# Nanobody interface with a Buttiauxella ubiquitin-like domain

An arginine in a target loop marks this site, with a patch of valines and several acidic residues nearby. The target is a ubiquitin-like domain-containing protein from an unclassified Buttiauxella, possibly just one domain of it.

Target sequence: MQINFVDENDSEFSLDVESADTILNVKSRIADNTGVSIDRIRLVYNGKVLDEGLTLGVYNIADGATINIV

Starting nanobody (VHH): QVQLVESGGGLAKPGGSLRLSCVATGTLFDILFMGWYRQAPGKDRELVAEIDIFGKTYYADSVKGRFTISRDDAKNAVYLQMSDLKSEDTAVYYCNISTLVERGGRYGAADYWGQGTRVTVSS

Predicted starting complex, target first:
């Protein structure tokens, strides 16, 4: 599934991910894409900070969703 | 309305220890993380340590194994235990707390900063 990411500066990009991917896996992909340290990446969806030990599926994040990088 | 008050800085000898404290006054909502930055004369402010809402910590390579960050949610406080101090640790240390905010349908961070507490490490 394709998920959109947006930062505070309105820079946007997408990744093709699976519902079984952990938030940590997603952060690693973002770090590779942006050059930002994985330890500095924080993801917010639907007003909640995403725990890196959980999966996209646990948060019910589906195709076409937008996740904020803060 | 929200103010961060740092304390615990001062003069230390190499190999010594200091404990920095930062207490928030007022009400903070939706905390993302709390942390400590430092700025030596003539240098850029750098991240020293941070702790997120899940308890995950990050440390700059230069302080790993020597500094420990902790927090006390009941007091809205964050602490930095500094051990095995070196002359290169001399700087003004700033407390930072970031909160989640929504602007124009997007989420971002709002930063709160203390006024800084000076740490000097010299023989």
């Amino acid at each position: 599934m394709q998920i959109n990411f947006v930062d505070e500066n309105d820079s946007e990009f997408s990744l093709d991910v699976e519902s079984a991917d952990t938030i940590l896996n997603v952060k690693s992909r973002i770090a590779d894409n942006t050059g930002v340290s994985i330890d500095r990446i924080r993801l917010v969806y639907n007003g909640k900070v995403l725990d890196e030990g959980l999966t996209l599926g646990v948060y019910n994040i589906a195709d076409g969703a937008t996740i904020n990088i803060v | 309305q929200v103010q961060l008050v740092e304390s615990g800085g001062g003069l230390a000898k190499p190999g010594g220890s200091l404990r920095l404290s930062c207490v928030a006054t007022g009400t903070l909502f939706d905390i993302l993380f709390m942390g400590w930055y430092r700025q030596a004369p003539g240098k850029d402010r750098e991240l020293v340590a941070e702790i997120d809402i899940f308890g995950k910590t990050y440390y700059a390579d230069s302080v790993k194994g020597r500094f420990t960050i902790s927090r006390d949610d009941a007091k809205n406080a964050v602490y930095l235990q500094m051990s095995d101090l070196k002359s290169e640790d001399t700087a003004v240390y700033y407390c930072n707390i970031s909160t989640l905010v929504e602007r124009g349908g997007r989420y971002g961070a709002a930063d709160y900063w203390g006024q800084g507490t000076r740490v000097t490490v010299s023989s």

All structures and outcomes here are computed rather than measured, and real binding may differ. Numbering is sequential along each chain and follows no antibody scheme. Each step makes a swap in the parent, meaning the best binder so far.

## CDR1 and the central patch

The first step, Phe33Pro, replaces a CDR1 ring that rests against target Arg42. Predicted binding deteriorates sharply, and the parent stays. The variant has no reliable placement on the target. Proline removes the aromatic surface and constrains the backbone, and either could be responsible.

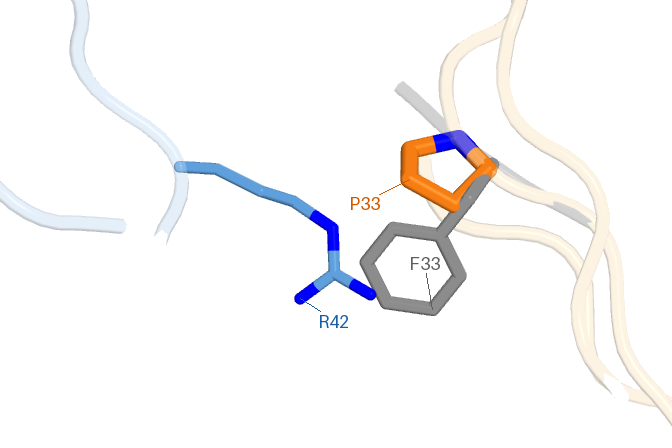
Phe33Pro overlaid on the parent's pose near target Arg42, with the old side chain gray, the new one orange and the target blue. Dashes in these pictures mark polar contacts in a single prediction; the text follows the consensus of the predictions, so the two can differ.

Leu32Lys changes the neighboring residue, which touches target Val70. This variant is predicted to bind more tightly and becomes the parent. Lys32 lies against target Val49, which gains binder Phe33 as a partner and loses binder Ile53. Binder Tyr107 adds contact with target Asn46 and a backbone hydrogen bond to target Asn68. The benefit may come from this wider resettling.

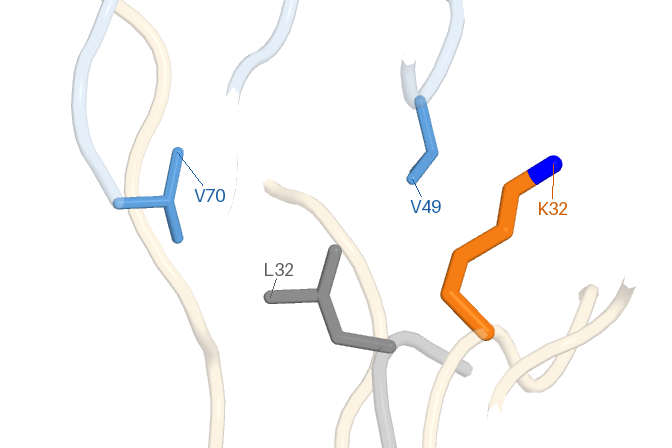
Leu32Lys with target Val49 and Val70.

## The acidic edges

Tyr58Val shrinks a CDR2 side chain that leans on target Asp39. The prediction reads as a gain for binding, and the swap is kept. Val58 still meets Asp39, while binder Lys56 now sits near the like charge of target Lys27. These contacts do not explain the gain.

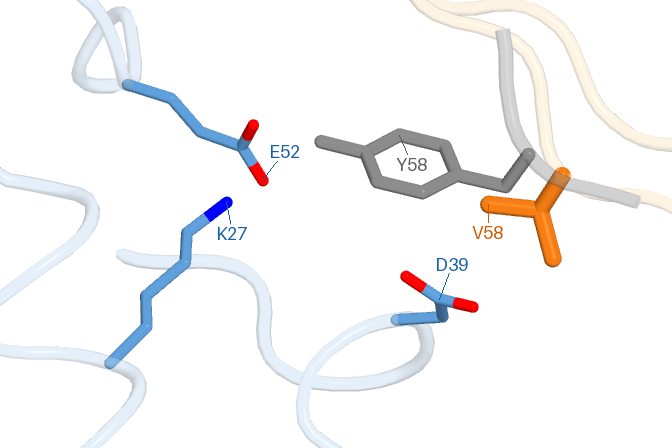
Tyr58Val with target Lys27, Asp39 and Glu52.

Gly108Trp replaces a CDR3 glycine that only grazes target Glu8 and Val70. On this prediction, binding would be stronger, so Trp108 is carried forward. It lies against Glu8 and hydrogen-bonds to that residue's backbone, probably covering surface that glycine leaves open.

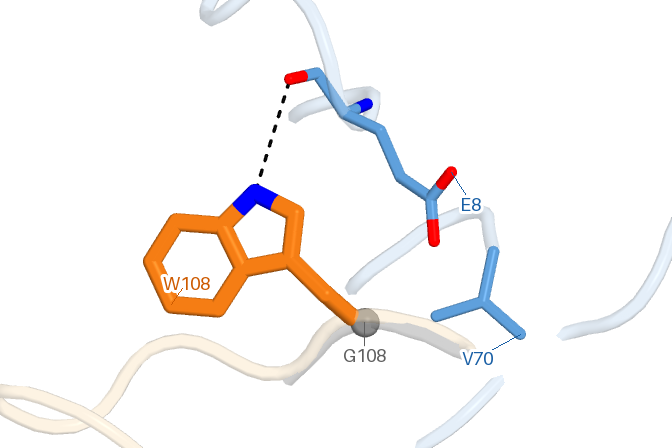
Gly108Trp with target Glu8 and Val70.

## The valine patch and its borders

Phe33Asp puts an acid in place of the ring, which now contacts target Arg42 and Val49. Relative to the parent, modelled affinity is greatly lowered, and the swap is dropped. Asp33 forms a salt bridge with Arg42 but gives up Val49, which binder Ile53 touches again. Binder Leu47 loses target Arg40, and binder Tyr107 loses target Asn46. Charge pairing seems a poor substitute for a broad ring here.

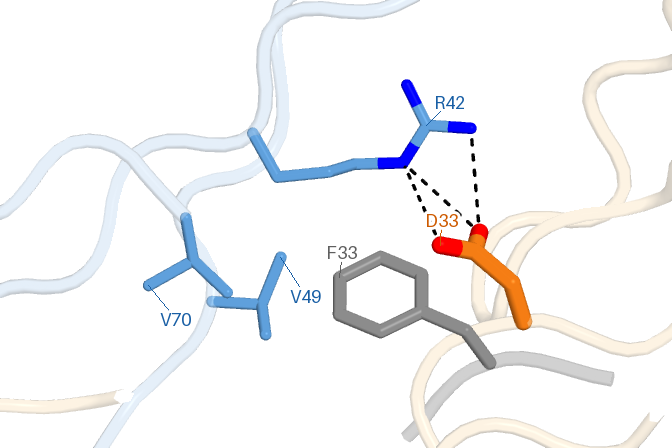
Phe33Asp with target Arg42, Val49 and Val70.

Arg106Ile removes a CDR3 arginine that touches target Val6, hydrogen-bonds to the backbone of target Asp7 and pairs with target Asp10. Computed binding deteriorates severely, so Arg106 stays. No dependable pose emerges. Isoleucine is short and uncharged, and presumably cannot replace those polar links.

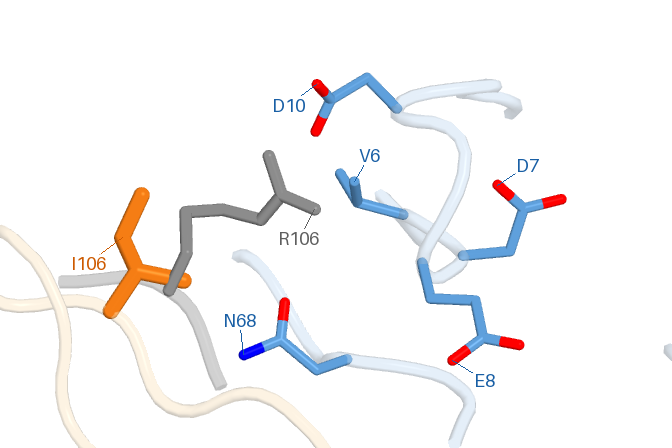
Arg106Ile with target Val6, Asp7 and Asp10.

Phe54Lys exchanges a CDR2 ring lying across target Val49, Leu50 and Asp51. The variant is expected to bind far less tightly and is set aside. Its position on the target is uncertain. Lysine could in principle pair with Asp51, but this stretch appears to need nonpolar bulk.

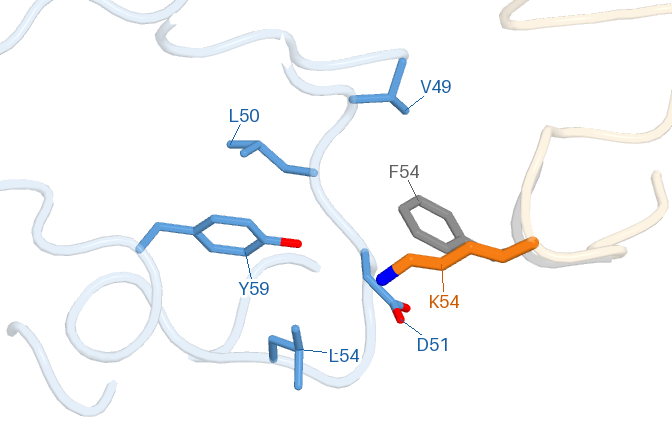
Phe54Lys overlaid on the parent's pose, with target Val49, Leu50 and Asp51.

Leu100Met alters a CDR3 residue nestled against target Val44 and Val70. This amounts to a large predicted loss, and leucine remains. The modelled complex is too uncertain to supply contacts. Since both side chains are hydrophobic, leucine's branched shape may be what matters.

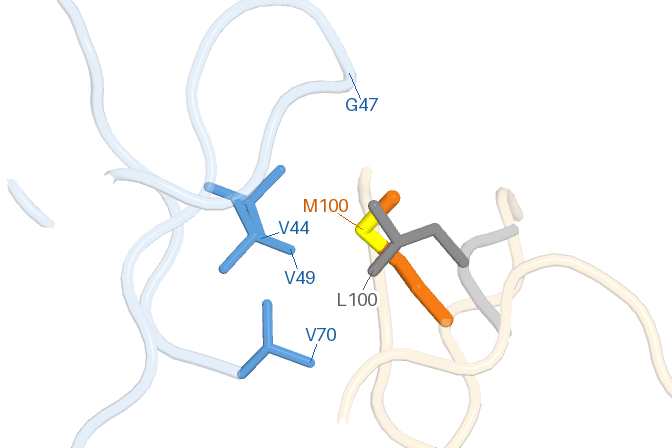
Leu100Met with target Val44, Gly47, Val49 and Val70.

Phe33Trp enlarges the ring that sits on target Arg42 and Val49. By this prediction, binding would be stronger, and the variant becomes the parent. Trp33 keeps both partners and also reaches target Val70. The wider indole likely spans the arginine and the valines better, which fits the losses when proline or aspartate removes the aromatic ring.

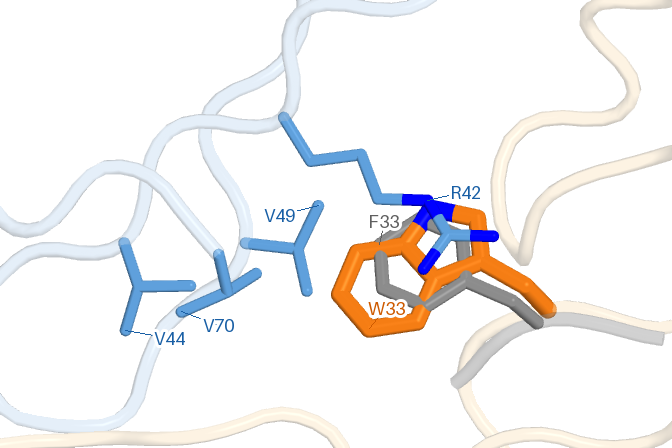
Phe33Trp with target Arg42, Val44, Val49 and Val70.

## CDR3 along the target's strands and loops

Consider Tyr107Lys. The tyrosine contacts target Val44, Asn46, Gly47 and Asn68, hydrogen-bonding to the backbone of Gly47 and through its own backbone to Asn68. Predicted affinity falls far below the parent's, and tyrosine is retained. The variant cannot be placed with confidence, perhaps because a slender, charged chain cannot fill the ring's place.

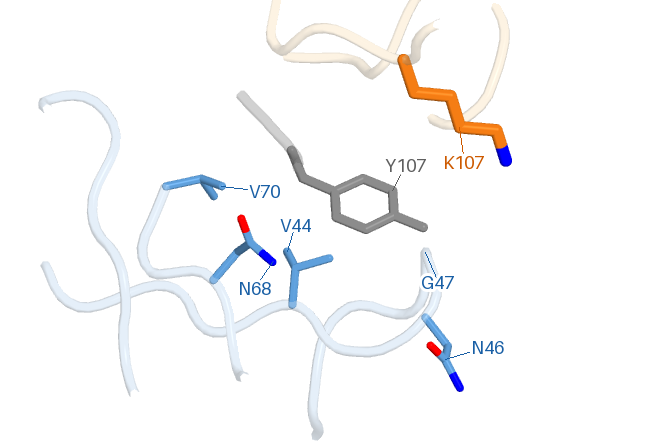
Tyr107Lys overlaid on the parent's pose, with target Val44, Asn46, Gly47 and Asn68.

Arg106Tyr replaces an arginine that, in this parent, touches target Val6 and forms salt bridges with target Asp10 and Glu12. Modelled binding deteriorates, and the parent stands. Tyr106 rests on target Val6 and Asn68, but that contact apparently does not repay the lost charge pairing.

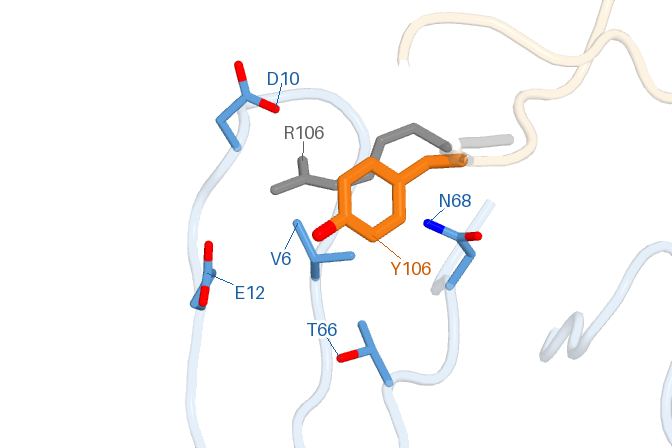
Arg106Tyr with target Val6, Asp10, Glu12 and Asn68.

Arg106Ile comes up again, now with Trp33 in the binder and the arginine engaging target Val6, Asp10 and Glu12. The variant is predicted to bind less tightly and is not kept. Ile106 merely brushes target Asp10 and Asn68, and binder Lys56 loses its hydrogen bond to the backbone of target Asp39. The missing positive charge is again a likely cause.

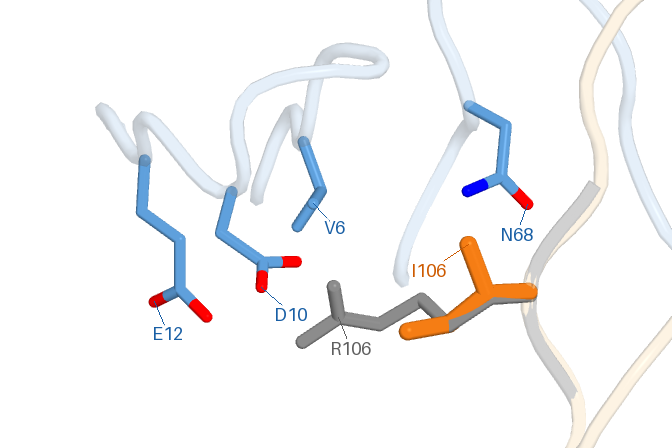
Arg106Ile with target Val6, Asp10, Glu12 and Asn68.

Ser98Pro changes a residue at the base of CDR3 that hardly reaches target Arg42. The computed result is a heavy loss for binding, so serine stays. No trustworthy pose results. So faint a contact cannot explain the loss, but proline may distort the backbone that supports the loop.

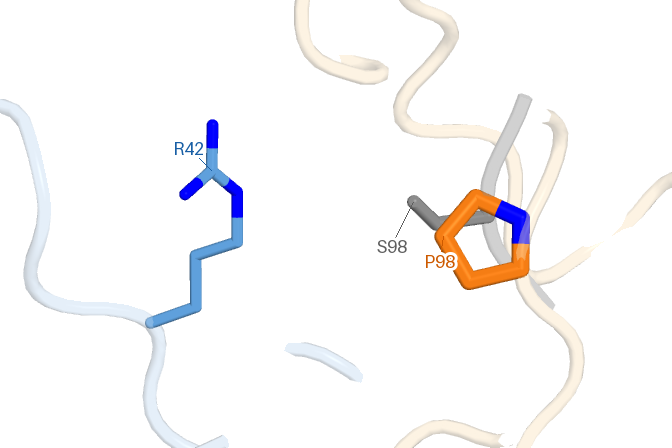
Ser98Pro with target Arg42.

Arg106Phe puts a nonpolar ring where arginine meets target Val6, Asp10 and Glu12. On this prediction, binding would be much weaker, and the swap is discarded. Phe106 contacts only target Asn68. Binder Leu100 loses target Val70, while binder Lys56 and Tyr107 lose their hydrogen bonds to the target backbone at Asp39 and Gly47. Every uncharged replacement tried fares worse, suggesting that the salt bridges help seat the binder.

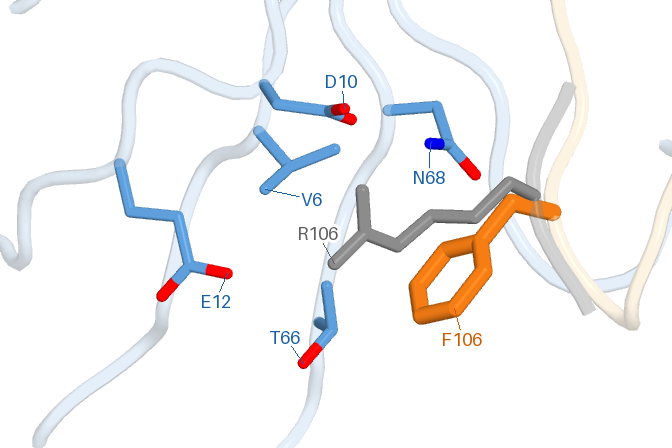
Arg106Phe with target Val6, Asp10, Glu12 and Asn68.

## CDR2 and the charged rim

Take Phe54Ile, at the ring covering target Val49, Leu50 and Asp51. Expected affinity is neither clearly raised nor lowered, and the parent is unchanged. Ile54 keeps Val49 and Asp51 but not Leu50. Binder Trp33 gains target Val44, and binder Leu100 gains target Gly47. Set beside the lysine result, this suggests that hydrophobic bulk matters more here than aromaticity.

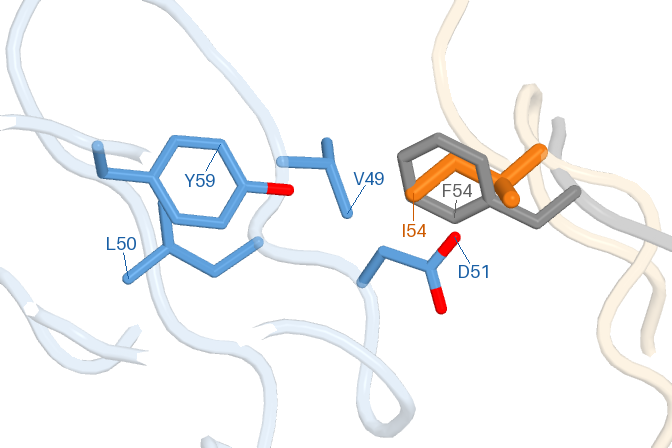
Phe54Ile with target Val49, Leu50 and Asp51.

Glu50Met neutralizes the binder's salt-bridge partner for target Arg40 and Arg42. Predicted binding deteriorates, so glutamate remains. Met50 makes only glancing contact with Arg42, and binder Tyr37 loses its hydrogen bond to Arg40. These arginines probably need a countercharge when the binder covers them.

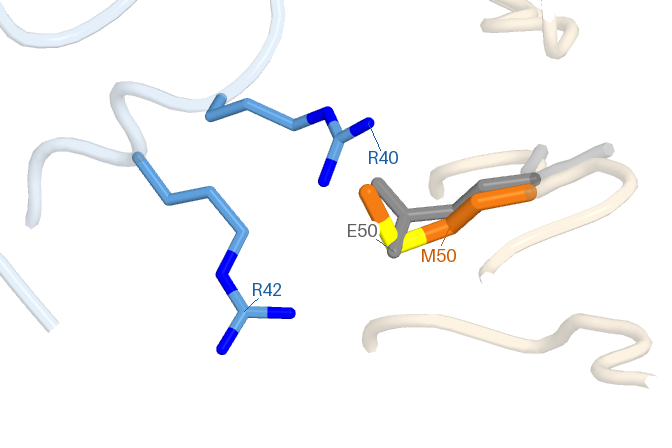
Glu50Met with target Arg40 and Arg42.

Lys56Tyr replaces a lysine that lies against target Glu52 in a salt bridge, hydrogen-bonds to the backbone of target Asp39 and sits near target Lys27. The variant is predicted to bind about as tightly as the parent, which stays. Tyr56 touches target Asp51 and Glu52 and hydrogen-bonds to Asp51, while binder Arg106 gains a hydrogen bond to target Asn68. New contacts and relief from charge repulsion may offset what is lost.

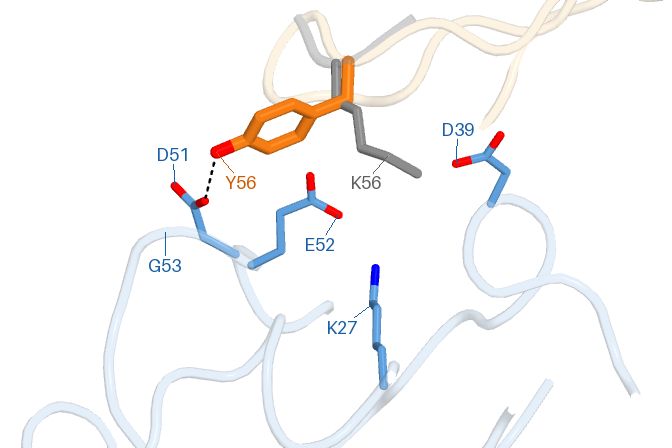
Lys56Tyr with target Lys27, Asp39, Asp51 and Glu52.

## The whole interface

The best design is Leu32Lys + Phe33Trp + Tyr58Val + Gly108Trp. It is predicted to bind far better than the start, with a confidently modelled interface.

Final sequence: QVQLVESGGGLAKPGGSLRLSCVATGTLFDIKWMGWYRQAPGKDRELVAEIDIFGKTVYADSVKGRFTISRDDAKNAVYLQMSDLKSEDTAVYYCNISTLVERGGRYWAADYWGQGTRVTVSS

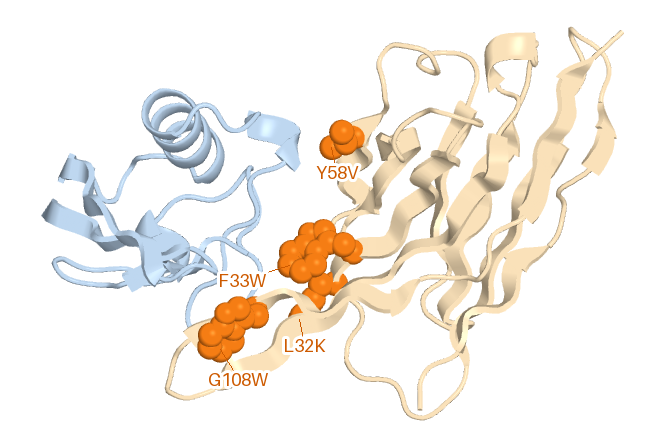
The final complex, with the target pale blue, the binder pale orange and the side chains changed from the start as orange spheres.

The predictions favor a binder that covers the target's valines with well-fitted side chains. That means a large aromatic at binder position 33, best of all tryptophan, across target Arg42, Val49 and Val70. It also means binder Leu100 and Tyr107 around target Val44, and phenylalanine or isoleucine at binder position 54.

Around this core, they favor matched charges: binder Glu50 facing target Arg40 and Arg42, and binder Arg106 facing target Asp10 and Glu12. The binder's Lys32, Val58 and Trp108 each help, and its position 56 accepts lysine or tyrosine.

They disfavor proline at binder positions 33 and 98, aspartate at 33, lysine at 54 or 107, methionine at 100, and loss of the charge at 50 or 106.